The target was a bacterial putative acyl-CoA thioester hydrolase.

Target sequence: MKDLSPAIRTVPMPSDANANGDIFGGWLLSQMDIAGGVIAAKRCKGRCVTIAIEAMKFYKPVYIGDLVTIFASVSKVGKTSMTINIDAFSSRQTTGEEVRVTSGTFVYVAIDNLGKSRNVD

Starting minibinder sequence: DEDEELWVRVTIEIEDEEGEILEAEFDMQVTLEMLENSHLIIPAAFAKLANGPNPEHRRLYDEVFYGRPKRLRMRIDPFRRPRR

Predicted complex (target, then binder):
Amino acid sequence: MKDLSPAIRTVPMPSDANANGDIFGGWLLSQMDIAGGVIAAKRCKGRCVTIAIEAMKFYKPVYIGDLVTIFASVSKVGKTSMTINIDAFSSRQTTGEEVRVTSGTFVYVAIDNLGKSRNVD
Amino acid sequence: DEDEELWVRVTIEIEDEEGEILEAEFDMQVTLEMLENSHLIIPAAFAKLANGPNPEHRRLYDEVFYGRPKRLRMRIDPFRRPRR
Repeated sequence: MKDLSPAIRTVPMPSDANANGDIFGGWLLSQMDIAGGVIAAKRCKGRCVTIAIEAMKFYKPVYIGDLVTIFASVSKVGKTSMTINIDAFSSRQTTGEEVRVTSGTFVYVAIDNLGKSRNVD
Repeated sequence: DEDEELWVRVTIEIEDEEGEILEAEFDMQVTLEMLENSHLIIPAAFAKLANGPNPEHRRLYDEVFYGRPKRLRMRIDPFRRPRR
């Protein structure tokens, strides 16, 4: 954990929030998918596509002003697929406290230039 | 191939704060660019939920965006169709 570099570090904008100031779950989902996709593309040295999101859990909300940090790592490599564990943390604007907000497991498939599945290696 | 349409079948399941399961399944046409940039498909899928005619899909969208769901599961299954 302490030696991991984040895949994404970002601050959500007010336009990403509902009227109560909670950041949309869809925004966070998209950020996690981007983070996983970057890691998966590096692993298969090419293009990939998301085919599944499994066991995504929302622990705590993200608020406007939070610094959101997302870590992604490969947990399993199949013939054409890559399973990526993704964890998202927020550093709270007012307290500086870092809390886990979301975790999930995303599955990506390596694809060729026609969008068809291919071997990872 | 310019004679084929690219599609995905999207399946979404969420568990809301009270433990109720909300589900949606639908097909949407995609471009090769969307398949190559996976971060484009998920937002497009939620736009379909929000803007489509099915009120249960709208409720699922509202829960993800305005509620606090406990869990989410999603599948995105690409397929091709002959052009009409």

All structures and binding outcomes here were computed, and none was checked by experiment.

## Variant 1: p.Leu35Pro, p.Pro69Ser, p.Lys70Tyr

In the starting binder, Leu35 grazed target Cys48, Val49 and Ile111, Pro69 rested on target Phe58, and Lys70 formed a backbone hydrogen bond with that same phenylalanine. With all three mutated, predicted binding was much weaker. Ser69 and Tyr70 only brushed target Phe58, without the hydrogen bond. Losing that grip was a plausible cause, although proline in the binder's first helix may also have hurt.

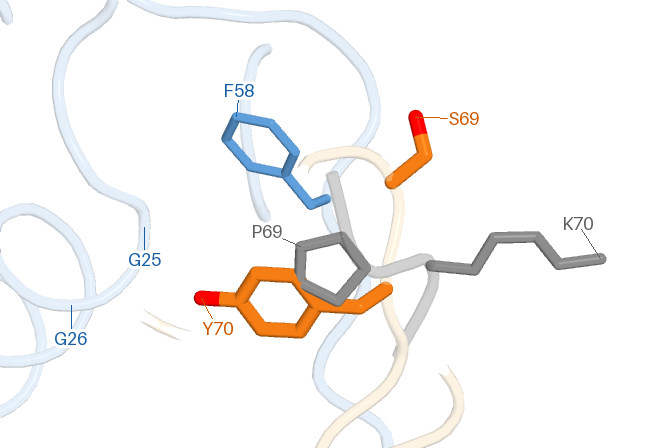
Mutations p.Lys70Tyr and p.Pro69Ser, with old side chains in gray, new ones in orange, and target Gly25, Gly26 and Phe58 in blue. Here and below, any dashes link polar atoms that lie close in one sampled model; the text goes by what most predictions agree on, which may be fewer bonds.

## Variant 2: p.Leu35Ile, p.Tyr66Lys, p.Met74Trp

Binder Leu35 made only light contacts, Tyr66 lay against target Asn18 and Phe24, and Met74 both packed against target Ile53 and paired with its backbone. The calculation strongly disfavored this combination. Lys66 made a backbone hydrogen bond to target Asn18 but left Phe24, while Trp74 kept the Ile53 contacts. Lost aromatic packing or the bulk of tryptophan could have been responsible.

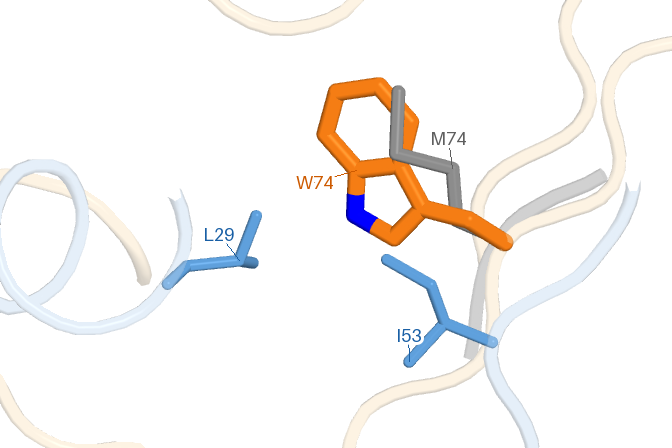
Mutation p.Met74Trp beside target Leu29 and Ile53.

## Variant 3: p.Phe46Asp

Phe46, in the binder's second helix, sat against target Leu29. Predicted affinity fell with aspartate there. Asp46 merely grazed target Gly26, and a new hydrogen bond from binder Arg68 to the backbone of target Tyr59 did not compensate. A short, charged side chain was probably a poor partner for leucine.

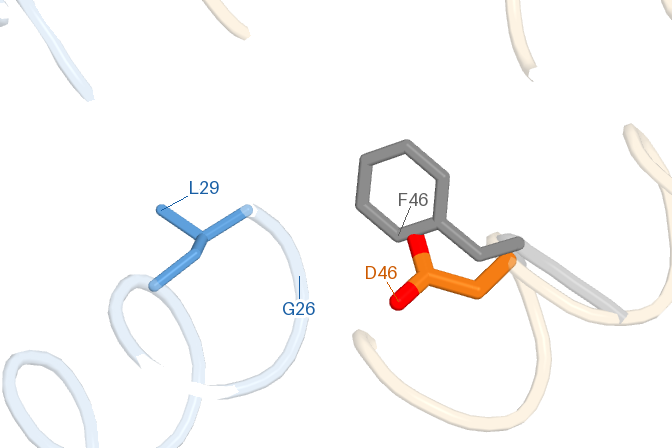
Mutation p.Phe46Asp with target Gly26 and Leu29.

## Variant 4: p.Ile41Met

Binder Ile41, also in the second helix, made marginal contact with target Val49. The mutation was predicted to be neutral, and the starting design remained the template. Met41 touched the valine just as lightly, suggesting that neither side chain contributed much.

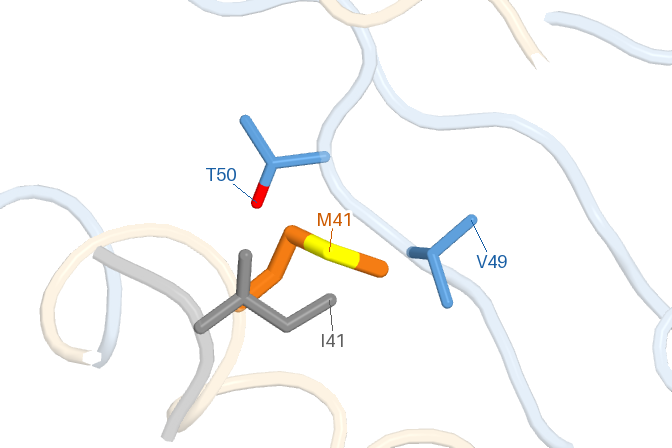
Mutation p.Ile41Met near target Val49 and Thr50.

## Variant 5: p.Leu72Phe

Leu72, on the binder's third strand, nestled among target Ile53, Met56 and Phe58 and paired with the Met56 backbone. Phenylalanine was predicted to be highly deleterious. It reached the same side chains, but its backbone bond disappeared, as did the one between binder Lys70 and target Phe58. The larger ring likely pried the paired strands apart.

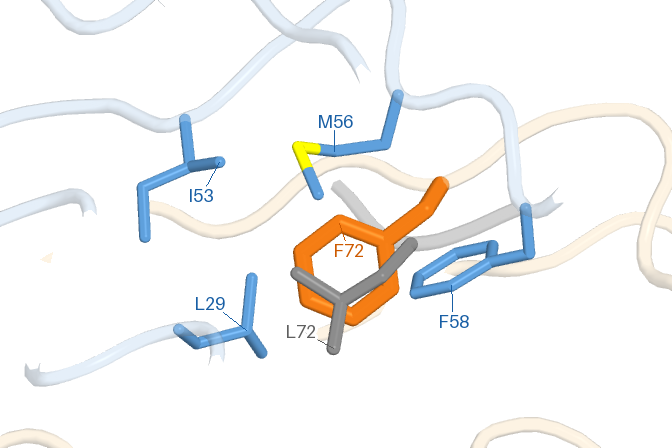
Mutation p.Leu72Phe among target Leu29, Ile53, Met56 and Phe58.

## Variant 6: p.Leu72Val

The same binder leucine, in contact with target Ile53, Met56 and Phe58, was next shortened. Predicted binding was weaker. Val72 retained the backbone bond but packed only against target Phe58, and binder Arg71 came close to the like charge of target Lys57. Valine seemed too small for a space where phenylalanine had been too large.

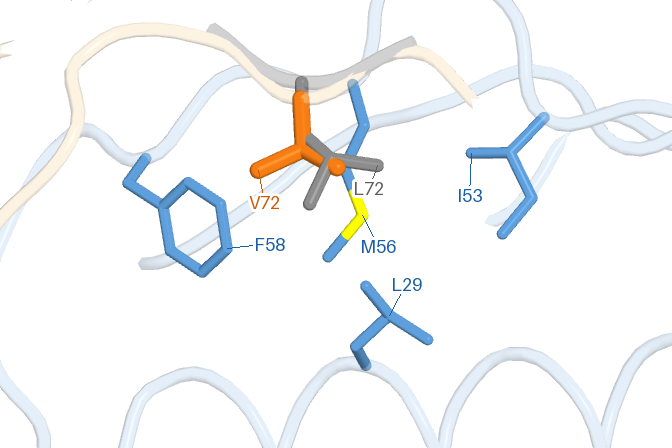
Mutation p.Leu72Val among target Leu29, Ile53, Met56 and Phe58.

## Variant 7: p.Val64Gly

Val64, in the binder's third helix, pressed against target Gly25 and shared a backbone hydrogen bond with it. Predicted affinity rose sharply, and this variant became the template. Gly64 itself hardly touched the target, but its neighbors gained backbone bonds: binder Phe65 with target Gly25 and Gly26, and binder Gly67 with Gly25. Removing the side chain probably let the main chain settle against the exposed backbone of this glycine pair.

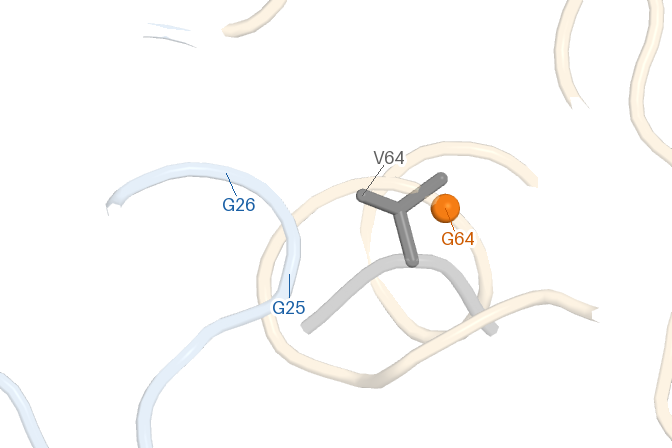
Mutation p.Val64Gly facing target Gly25 and Gly26.

## Variant 8: p.Met74Ile

In the new template, binder Met74 still met target Ile53 through both side chain and backbone. Isoleucine was disfavored by the calculation. Ile74 preserved both interactions, although binder Ile42 lost its packing against target Asp33. A beta-branched residue may have fitted less easily than flexible methionine, but the local contacts did not explain the result.

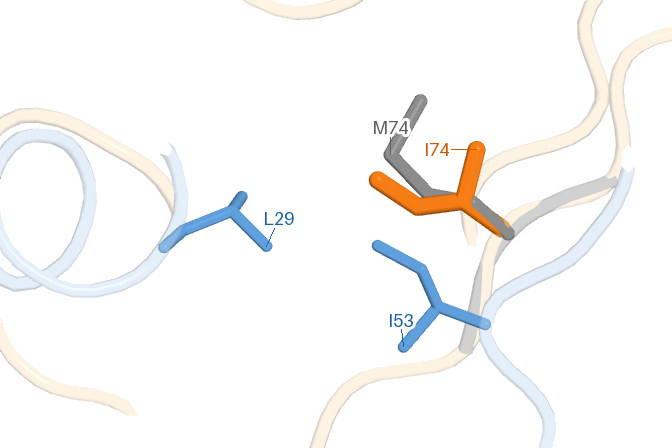
Mutation p.Met74Ile next to target Leu29 and Ile53.

## Variant 9: p.Arg71Leu

Binder Arg71 lay against target Lys57, putting two positive charges close together. Its replacement was predicted to be deleterious. Leu71 contacted target Phe58 instead, and the binder shifted, gaining hydrogen bonds to target Ser30 and Asp33 but losing packing against Arg47, Val49 and Leu114. That movement apparently cost more than relieving the repulsion gained.

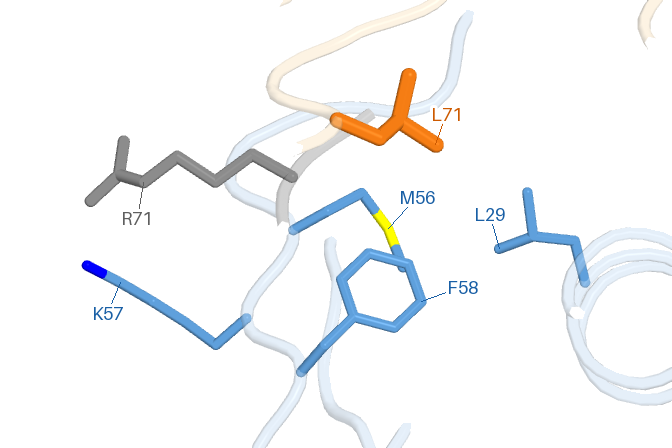
Mutation p.Arg71Leu with target Met56, Lys57 and Phe58.

## Variant 10: p.Leu35Ile, p.Ser38Asn, p.Phe65Ile

Binder Leu35 skimmed the surface around target Val49, Ser38 touched that valine and hydrogen-bonded to target Thr50, and Phe65 covered target Gly26. Predicted affinity fell steeply. Ile35 packed against target Val49 and Asn38 added a bond to the Thr50 backbone. Ile65 kept its backbone bonds but lost its packing, and binder Arg68 came away from target Phe58 and Lys60. These losses may have outweighed the gains, though no single mutation could be blamed.

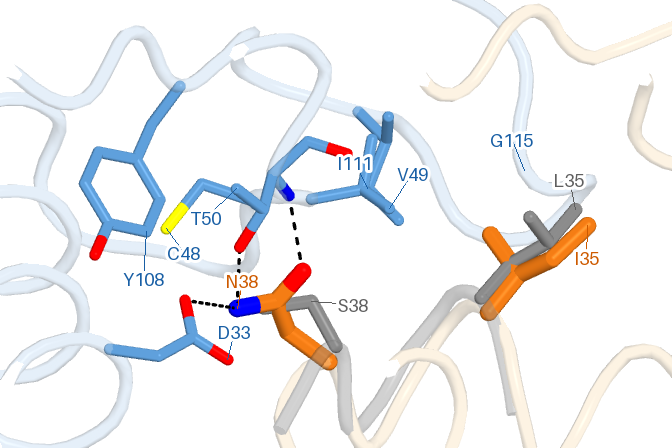
Mutations p.Ser38Asn and p.Leu35Ile near target Asp33, Val49, Thr50 and Ile111.

## Variant 11: p.His39Arg, p.Phe65Leu, p.Gly67Leu

Binder His39 leaned on target Ile34, while binder Phe65 and Gly67 supplied the backbone bonds to the target's glycine pair. The calculation disfavored the triple mutation. Arg39 still reached target Ile34, and Leu65 touched target Phe24 and bonded to Gly25 but no longer to Gly26. Leu67 had no stable contact. A disturbed backbone fit in this turn was a likely explanation.

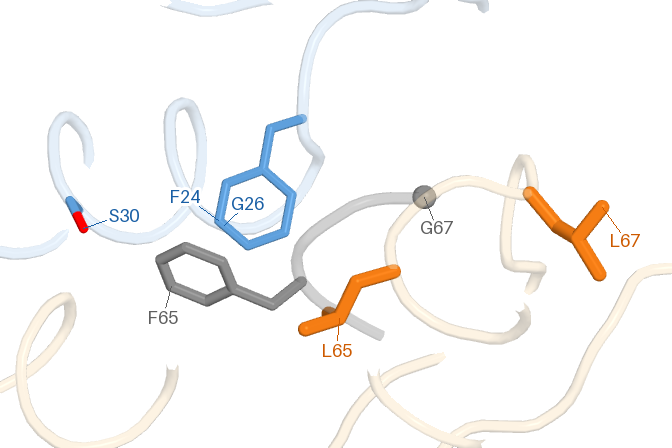
Mutations p.Phe65Leu and p.Gly67Leu with target Phe24, Gly26 and Ser30.

## Variant 12: p.Ile76His

Ile76, farther along the binder's third strand, packed against target Ile51 and paired with its backbone. Predicted binding was far weaker with histidine. His76 kept the pairing but packed against target Thr50 instead, hydrogen-bonding to its backbone, and binder Leu32 lost contact with target Leu114. The added polar bond was probably a poor exchange for hydrophobic packing.

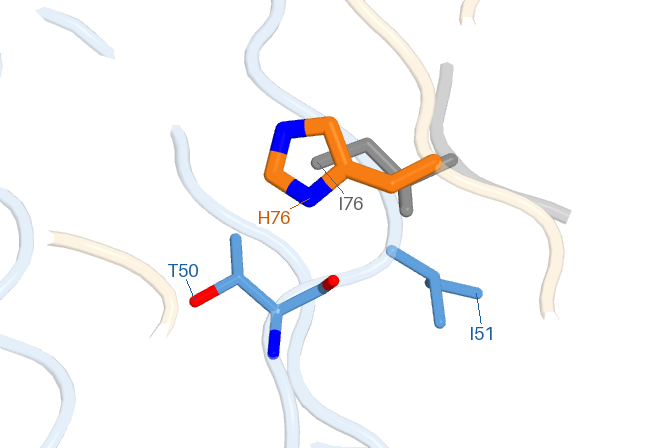
Mutation p.Ile76His beside target Thr50 and Ile51.

## Variant 13: p.Pro43Asp, p.Ala50Gly, p.Tyr66Arg

In the binder's second helix, Pro43 grazed target Ser30 and Ala50 had no lasting contact, while binder Tyr66 lay against target Asn18 and Phe24. The set was predicted to be beneficial, and all three mutations entered the template. Asp43 and Gly50 added no direct contacts, and Arg66 retained only target Phe24. Nearby, however, binder His39 gained contacts with target Ser30 and Asp33, and binder Ser38 bonded to the backbone of target Thr50, although packing against Val49 and Leu114 was lost. The helix may have seated better without its proline, but no mutation was tested alone.

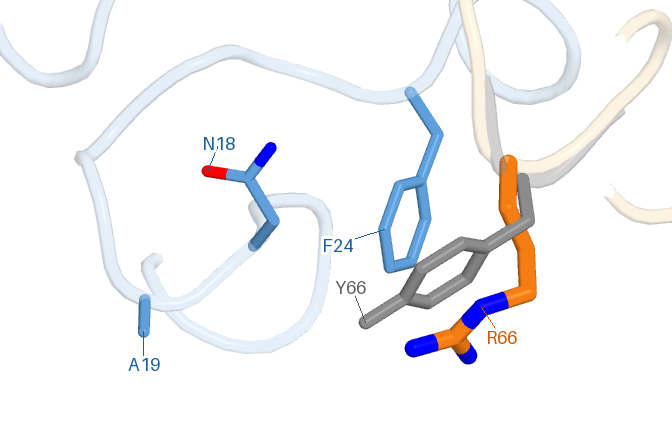
Mutation p.Tyr66Arg with target Asn18, Ala19 and Phe24.

## Variant 14: p.Ile42Met, p.Arg68Met, p.Leu72Ser

Binder Ile42 touched target Leu29 and Asp33, Arg68 spanned target Phe58, Lys60 and Pro61, and Leu72 now packed against target Leu29 and Met56. Predicted affinity fell. Met42 additionally reached target Thr50 and Ile53, but Met68 lost target Lys60 and Ser72 kept only its backbone bond. Binder Phe46 and Ile76 also lost their packing. Underfilling the space at position 72 plausibly contributed, as it had seemed to with valine.

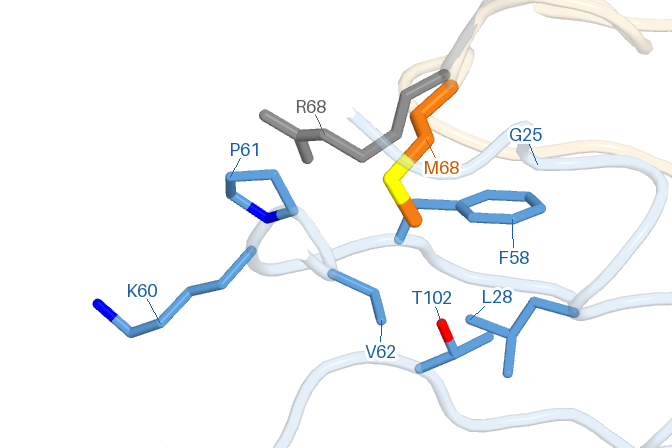
Mutation p.Arg68Met near target Phe58, Lys60 and Pro61.

## Variant 15: p.Ile42Val, p.Arg73Tyr, p.Met74Leu

Binder Ile42 bridged target Leu29 and Asp33, Arg73 brushed target Ile53 and Ala55, and Met74 held target Ile53. Together, the mutations gave weaker predicted binding. Val42 no longer reached target Asp33, Tyr73 picked up target Glu54, and Leu74 kept methionine's contacts. The shorter residue at 42 or a subtly poorer fit at 74 may have been the cause.

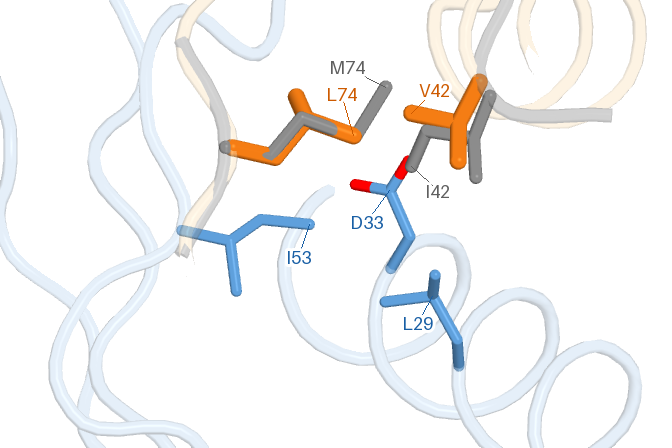
Mutations p.Met74Leu and p.Ile42Val around target Leu29, Asp33 and Ile53.

## Variant 16: p.Gly64Gln

Binder Gly64 made only glancing contact with target Gly26. Glutamine was strongly disfavored by the calculation. Gln64 packed against target Gly25 and hydrogen-bonded to the Gly26 backbone, but binder Phe65 lost its backbone bonds to both. As with the original valine, a side chain here appeared to block a better main-chain fit.

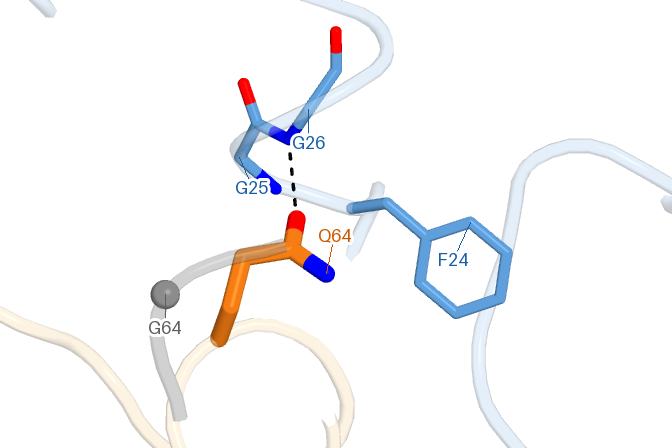
Mutation p.Gly64Gln facing target Phe24, Gly25 and Gly26.

## The resulting design and what the predictions favored

The best design was variant 13, carrying p.Pro43Asp, p.Ala50Gly, p.Val64Gly and p.Tyr66Arg. Its interface was modelled with confidence, and its predicted binding was much stronger than that of the starting design.

Final sequence: DEDEELWVRVTIEIEDEEGEILEAEFDMQVTLEMLENSHLIIDAAFAKLGNGPNPEHRRLYDEGFRGRPKRLRMRIDPFRRPRR

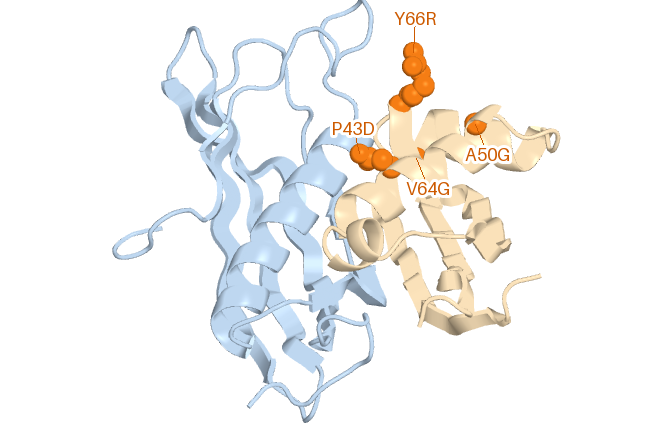
The final complex, with the target in pale blue, the binder in pale orange and the mutated side chains as orange spheres.

The predictions favored a binder strand paired with the backbone of target Ile51, Ile53, Met56 and Phe58 and lined with well-fitted hydrophobic side chains: leucine at 72, methionine at 74 and isoleucine at 76. They also favored glycine at binder position 64, which apparently let Phe65 and Gly67 bond to the target's glycine pair. On the binder's second helix, hydrophobic Ile42 and Phe46 covered target Leu29, while small, polar Ser38 bonded to target Thr50. Long, charged residues completed the interface, with binder Glu36 forming a salt bridge to target Arg47, Arg66 lying on target Phe24 and Arg68 across target Phe58, Lys60 and Pro61.

The changes to avoid, by these calculations, were a side chain at binder position 64, a larger or smaller residue at 72, beta branching at 74, polar replacements at 46 or 76, and leucine in place of Arg71. New side-chain contacts did not pay off when they came at the expense of the backbone pairing.